The site on YnfB, a UPF0482 protein from Escherichia coli, is a long, mostly helical surface where aromatic and aliphatic side chains lie among charges of both signs. A binder has to cover the greasy patches while accommodating their charged neighbours.

Target sequence: ETNKLVIESGDSAQSRQRAAMEKEQWNDTRNLRQKVNKRTEKEWDKADAAFDNRDKCEQSANINAYWEPNTLRCLDRRTGRVIIP

Starting design, a three-helix minibinder of 81 residues: NDIFRRFLEAALAAAAGGGGSDARFMRLIILRALRRIIKDLEQMLVELEDSEDPNEASIELAKQYIEDFKDMKAMVEALSN

Modelled complex:
């Protein structure tokens, strides 16, 4: 019933109707907004870790380890496979 | 602080950094993240549109998010050309 139109004189009824509709739309999109926020946060954390991984790869004692900057991977010079330095 | 805004700020910083090695590295990291976010958003949109009871507000918002992230990606890509 809170979504039912309430007829009142003047602009106050229109303003309350508009506010109720905006709150309902905000609530309707809550699940999507939470998923997007969580996904972007996860990707930010992965991006942050990429700096750490580059440092580990370049500081590795493994002389065959090299950092491939276009794919953001630490590779073995001899095999071409991804390694964990 | 909004993580979406952090990506926008990182994209603008990469744009301002020119061709330096750290700026290029930042650009590649941001592009990788943006590609993954856009792919996930496109999958979410498909699922929303295929729902038995589609939530039109969420569908519209998902489309807006996809557009916004694609605009960010295009901005960062312009620096590599």

Every structure and binding outcome here is computed rather than measured. Each mutant is made from, and compared with, the best design so far, called the reference.

Mutant 1 is I3T+M44Q+A57T. Binder Ile3 rests on target Thr40 and Trp44, binder Met44 on target Lys35, and binder Ala57 grazes target Asp28 and Thr29. The predicted verdict is essentially unchanged binding, so the reference stays. The new Thr3 keeps only target Thr40 and Gln44 hardly reaches the target, while Thr57 settles against target Thr29. Small losses and gains may cancel.

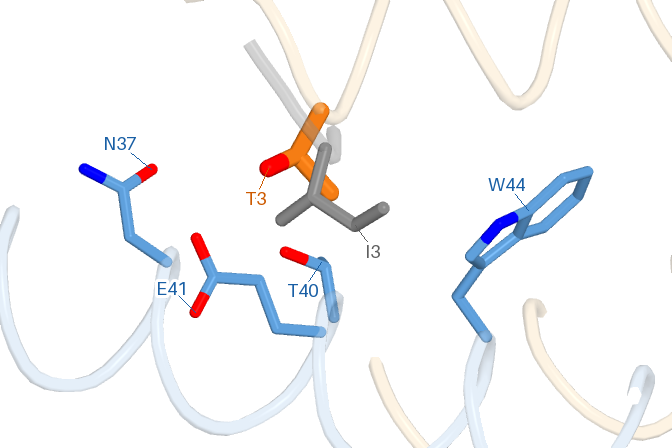
I3T beside target Asn37, Thr40, Glu41 and Trp44, with the old side chain gray, the new one orange and target residues blue. These views use one predicted model apiece and draw its polar contacts as dashes; the text goes by what most predictions agree on, which may be fewer bonds.

Mutant 2 is M26L+S58Y+Y65Q. Binder Met26 lies on target Phe51 and binder Tyr65 on target Val36, while binder Ser58 touches target Leu32 and hydrogen-bonds to the Asp28 backbone. Relative to the reference, this is predicted to be a far poorer binder, and it is dropped. No reliable bound arrangement emerges, so contacts cannot explain the loss.

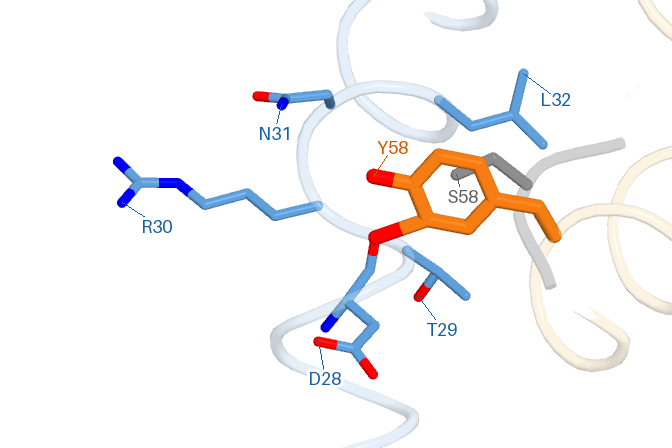
S58Y with target residues Asp28 through Leu32.

Mutant 3 is D22W+L48V+S58F+Y65Q. Besides Ser58 and Tyr65, it replaces binder Asp22, salt-bridged to target Arg54, and binder Leu48, which brushes target Leu32. The set is computed to be strongly unfavorable for binding and is discarded. Again the placement is uncertain. Mutants 2 and 3 share a ring at binder position 58 and Y65Q, so crowding at the former or lost packing from the latter is plausible, though neither is isolated.

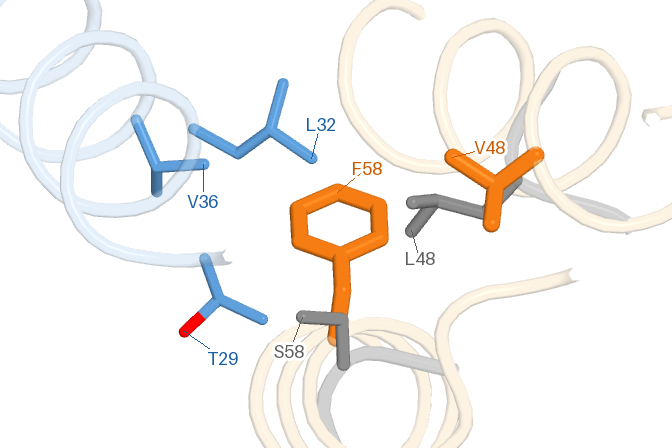
S58F and L48V near target Thr29, Leu32 and Val36, with the old binder laid onto the new pose.

Mutant 4 is I3R+R36Y+D40K. Binder Ile3 covers target Thr40 and Trp44, and binder Arg36 and Asp40 form salt bridges with target Glu43 and Arg39, respectively. With these swaps we see looser predicted binding, and the reference stands. The new Arg3 pairs with target Asp45 and Asp48, but Tyr36 offers only packing and Lys40 puts a positive charge beside target Arg39. That repulsion and the lost bridges probably outweigh the new pairs.

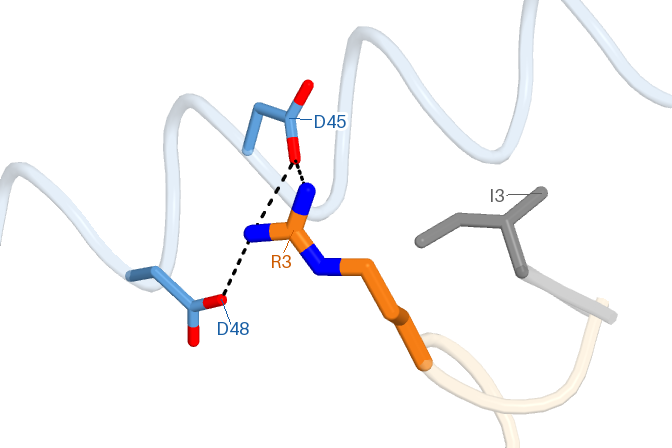
I3R with target Asp45 and Asp48, the old binder superposed on the new pose.

Mutant 5 is M26K+D50N+A57P. Binder Met26 contacts target Phe51, binder Asp50 has no lasting partner, and binder Ala57 skims target Asp28 and Thr29. The computed verdict is improved binding, and this becomes the reference. The new Lys26 still lies on target Phe51, presumably through its methylenes, Asn50 stays clear, and Pro57 grazes target Gln25 and Thr29. These contacts do not explain the gain, although proline may steady the start of the third helix.

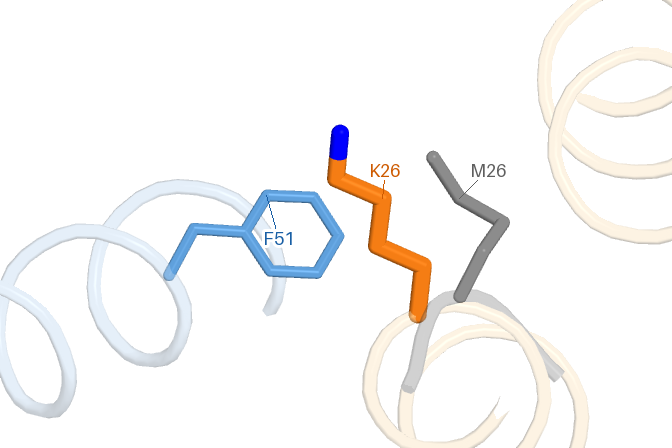
M26K beside target Phe51.

Mutant 6 is F7W+S21E+R36G. Binder Phe7 sits against target Glu43 and Trp44, binder Ser21 just reaches target Arg54, and binder Arg36 pairs with target Glu43. The swaps make a poorer binder in the prediction and are not kept. The new Trp7 adds a hydrogen bond to the target Thr40 backbone, but Gly36 nearly loses target Glu43, binder Glu21 finds no partner, and binder Lys26 leaves target Phe51. Glycine may also destabilize the second helix.

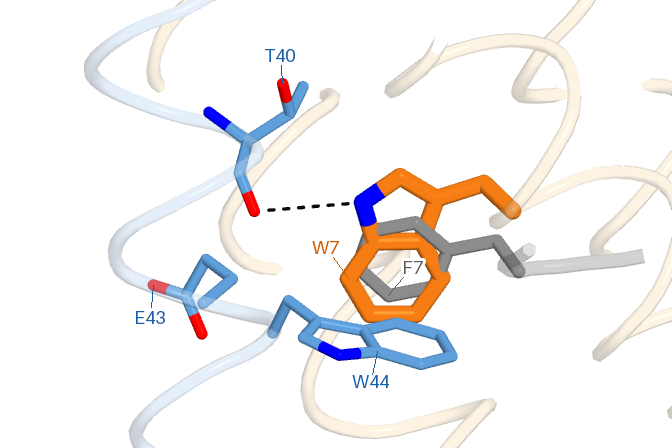
F7W with target Thr40, Glu43 and Trp44.

Mutant 7 is R36A+S58D+F69Y. Binder Arg36 bridges to target Glu43 but also lies near target Lys46. Binder Ser58 now hydrogen-bonds to target Asp28 and Thr29, and binder Phe69 rests on target Thr40. The combination is predicted to be slightly favorable and becomes the reference. The new Ala36, Asp58 and Tyr69 meet target Glu43, Leu32 and Thr40, respectively, and binder Glu47 gains a salt bridge to target Lys35. The arginine's bridge seems dispensable, perhaps because alanine removes a repulsion while supporting the helix.

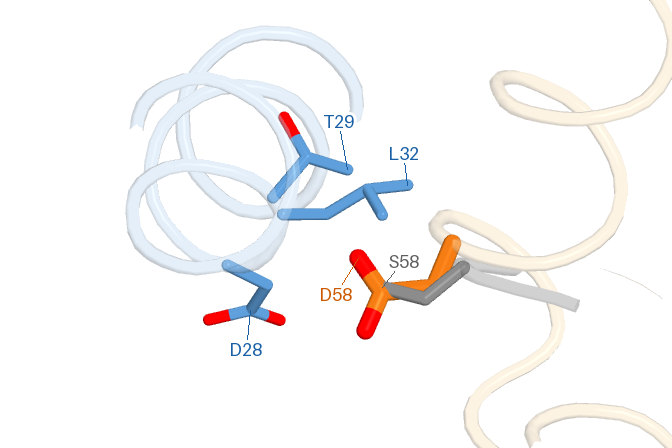
S58D with target Asp28, Thr29 and Leu32.

Mutant 8 is R6K+E60Q+M75L. Binder Arg6 leans on target Trp44, whereas binder Glu60 and Met75 make no persistent contact. Introducing these swaps gives steady modelled binding, and the reference is retained. The new Lys6 also lies on target Trp44, suggesting that either long side chain can cover the indole.

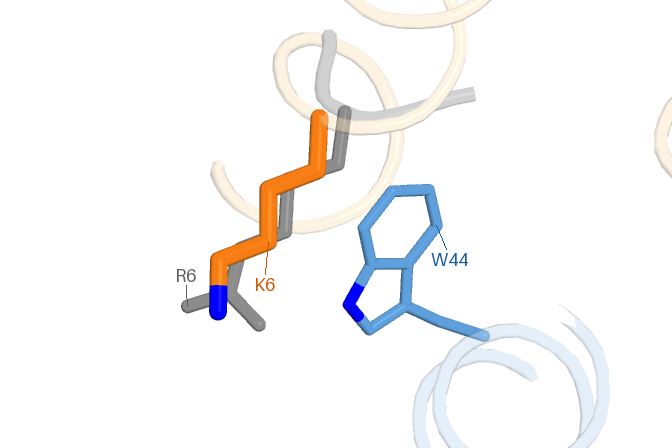
R6K beside target Trp44.

Mutant 9 is F4Q+R5Q+E42K. None of binder Phe4, Arg5 and Glu42 consistently touches the target. The predicted verdict is reduced binding, so the mutant is set aside. The replacements make no lasting contact either, and the bridge from binder Glu47 to target Lys35 disappears while other contacts form. An indirect effect on the binder's fold or charge is possible.

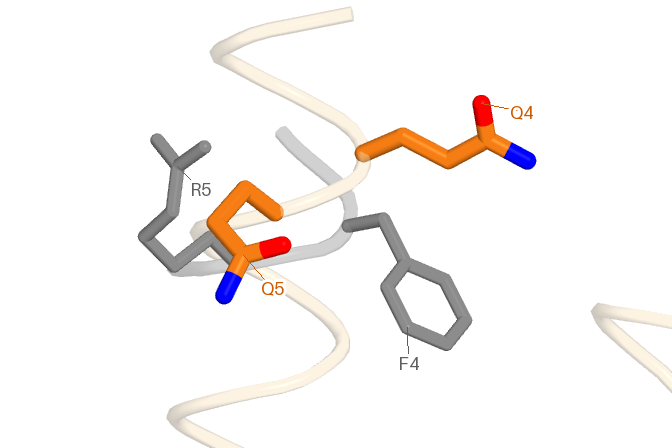
F4Q and R5Q, with no target residue near enough to draw.

Mutant 10 is I29Y+I30M+I37Q+Y69S. Binder Ile29 nestles among target Ala47, Ala50, Phe51 and Leu72, while binder Ile30 has no regular partner. Binder Ile37 and Tyr69 share target Thr40, the isoleucine also reaching target Glu43. Relative to the reference, the result is a far poorer predicted binder and is rejected. The new Tyr29 hydrogen-bonds to the target backbone but loses target Phe51. Of the other new binder residues, Met30 grazes target Ala47, Gln37 hydrogen-bonds to target Thr40, and Ser69 loses contact. Binder Arg6 and Phe7 also leave target Trp44. Polar bonds apparently fail to repay the lost nonpolar packing.

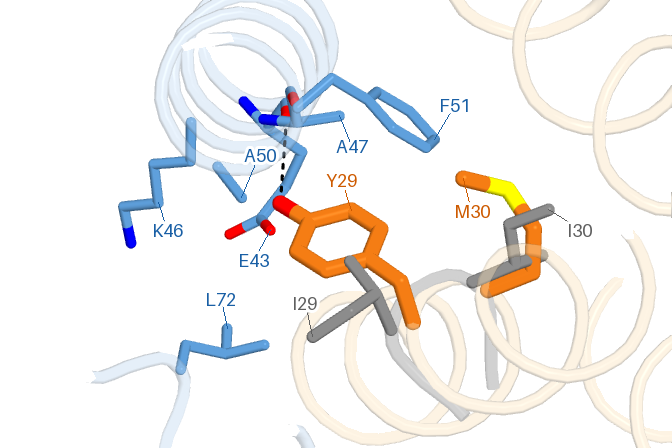
I29Y and I30M among target Glu43, Lys46, Ala47, Ala50, Phe51 and Leu72.

Mutant 11 is I3Y+R6I+D40E+M44W. Binder Ile3 now touches target Thr40 and Glu41, and binder Arg6 target Trp44. Binder Asp40 sits near the like-charged target Glu43, and binder Met44 spans target Lys35, Val36 and Arg39. The set is computed to be about neutral and is not adopted. The binder's new Tyr3, Ile6 and Trp44 preserve their predecessors' contacts, and binder Glu40 bridges to target Arg39. Losses elsewhere, including the bridge to target Lys35, may offset that gain.

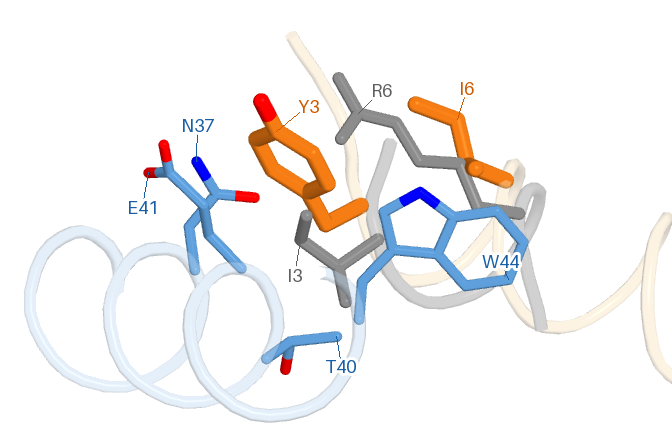
I3Y and R6I with target Asn37, Thr40, Glu41 and Trp44.

Mutant 12 is P57T+D58T+L61E. Binder Pro57 meets target Gln25, binder Asp58 target Leu32, and binder Leu61 target Thr29, Leu32 and Arg33. With these swaps we see looser predicted binding, and the reference holds. The new Thr57 and Thr58 touch target Thr29 and Leu32, respectively, while Glu61 keeps the leucine's partners and adds a salt bridge to target Arg33. Partly burying a carboxylate may cost more than the bridge returns, though losing proline could also matter.

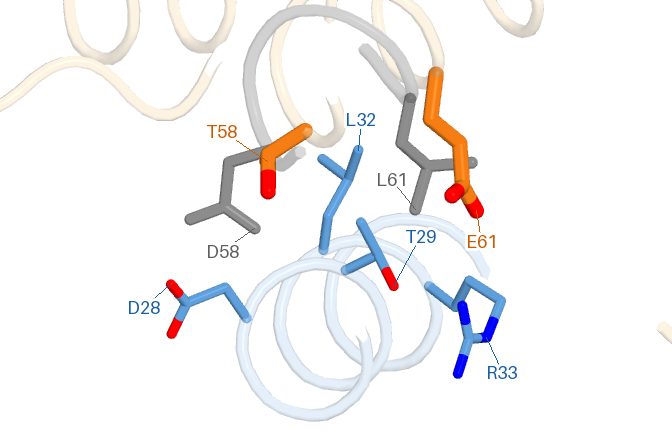
L61E and D58T with target Asp28, Thr29, Leu32 and Arg33.

Mutant 13 is R6K+L12Q+L28M+D40A. Binder Arg6 rests on target Trp44, binder Leu12 and Leu28 lack stable target contacts, and binder Asp40 lies near target Glu43. The computed verdict is improved binding, making this the reference. Among the new binder residues, Lys6 keeps target Trp44, Gln12 stays clear, Met28 reaches target Pro69, and Ala40 tucks against target Arg39. Relief of acid-acid repulsion and the added loop contact are likely contributors, but neither is tested alone.

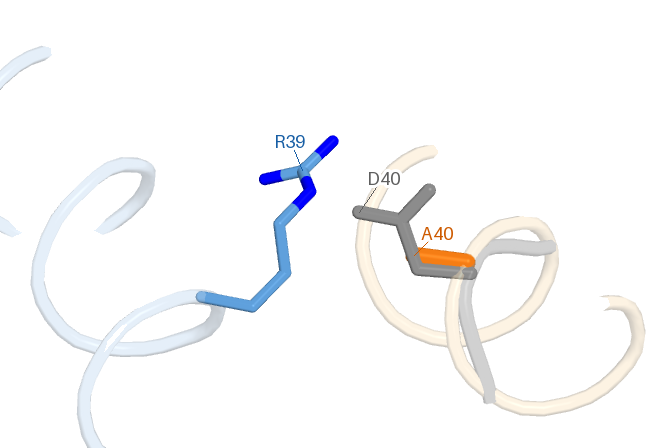
D40A beside target Arg39.

Mutant 14 is F7V+R32Q+Y69N. Binder Phe7 contacts target Glu43 and Trp44, binder Arg32 brushes target Pro69, Asn70 and Leu72, and binder Tyr69 covers target Thr40. The prediction is a roughly equivalent binder, so the reference stays. The new Val7 touches target Trp44 and Phe51, binder Gln32 skims target Leu72, and binder Asn69 disengages. Binder Ile3, Phe4 and Ile30 move onto target Trp44, which may compensate.

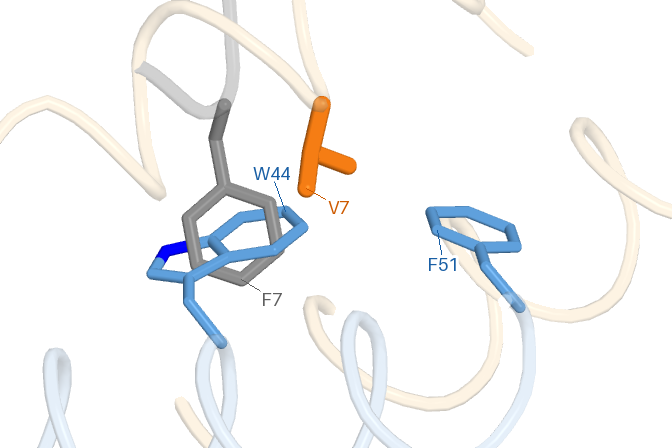
F7V with target Trp44 and Phe51, the old binder overlaid on the new pose.

The best design overall is mutant 13, which carries M26K+D50N+A57P, R36A+S58D+F69Y and R6K+L12Q+L28M+D40A. It is predicted to bind far better than the start, with moderate confidence in the modelled interface.

Final sequence: NDIFRKFLEAAQAAAAGGGGSDARFKRMIILRALRAIIKALEQMLVELENSEDPNEPDIELAKQYIEDYKDMKAMVEALSN

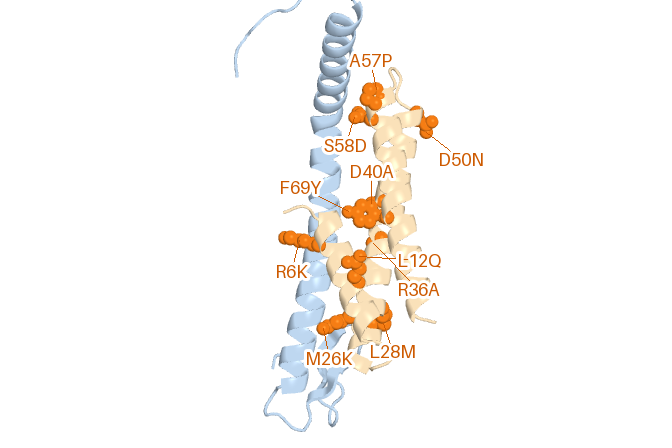
The final complex, with the target pale blue, the binder pale orange and side chains that differ from the start as orange spheres.

The predictions favor a continuous, largely nonpolar face along this target. At one end, binder Phe25 and Ile29 supply aromatic and aliphatic cover for target Phe51 and Leu72, with binder Met28 on target Pro69. In the middle, binder positions 6, 7 and 10 offer hydrocarbon to target Trp44, where several side chains are tolerated, while binder Ile37 covers target Thr40 and binder Leu41 and Tyr65 cover target Val36. At the other end, binder Leu61 and a small residue at 58 suit the surface around target Leu32. Salt bridges flank this face, from binder Asp22 to target Arg54 and binder Glu47 to target Lys35, while alanine suffices at binder positions 36 and 40, opposite mixed charges.

The changes to avoid are inferred from combined swaps. In the binder, the predictions disfavor a ring at 58 together with glutamine at 65, glycine at 36, lysine at 40, and more polar replacements at 29, 37 and 61, even when these add a hydrogen bond or salt bridge.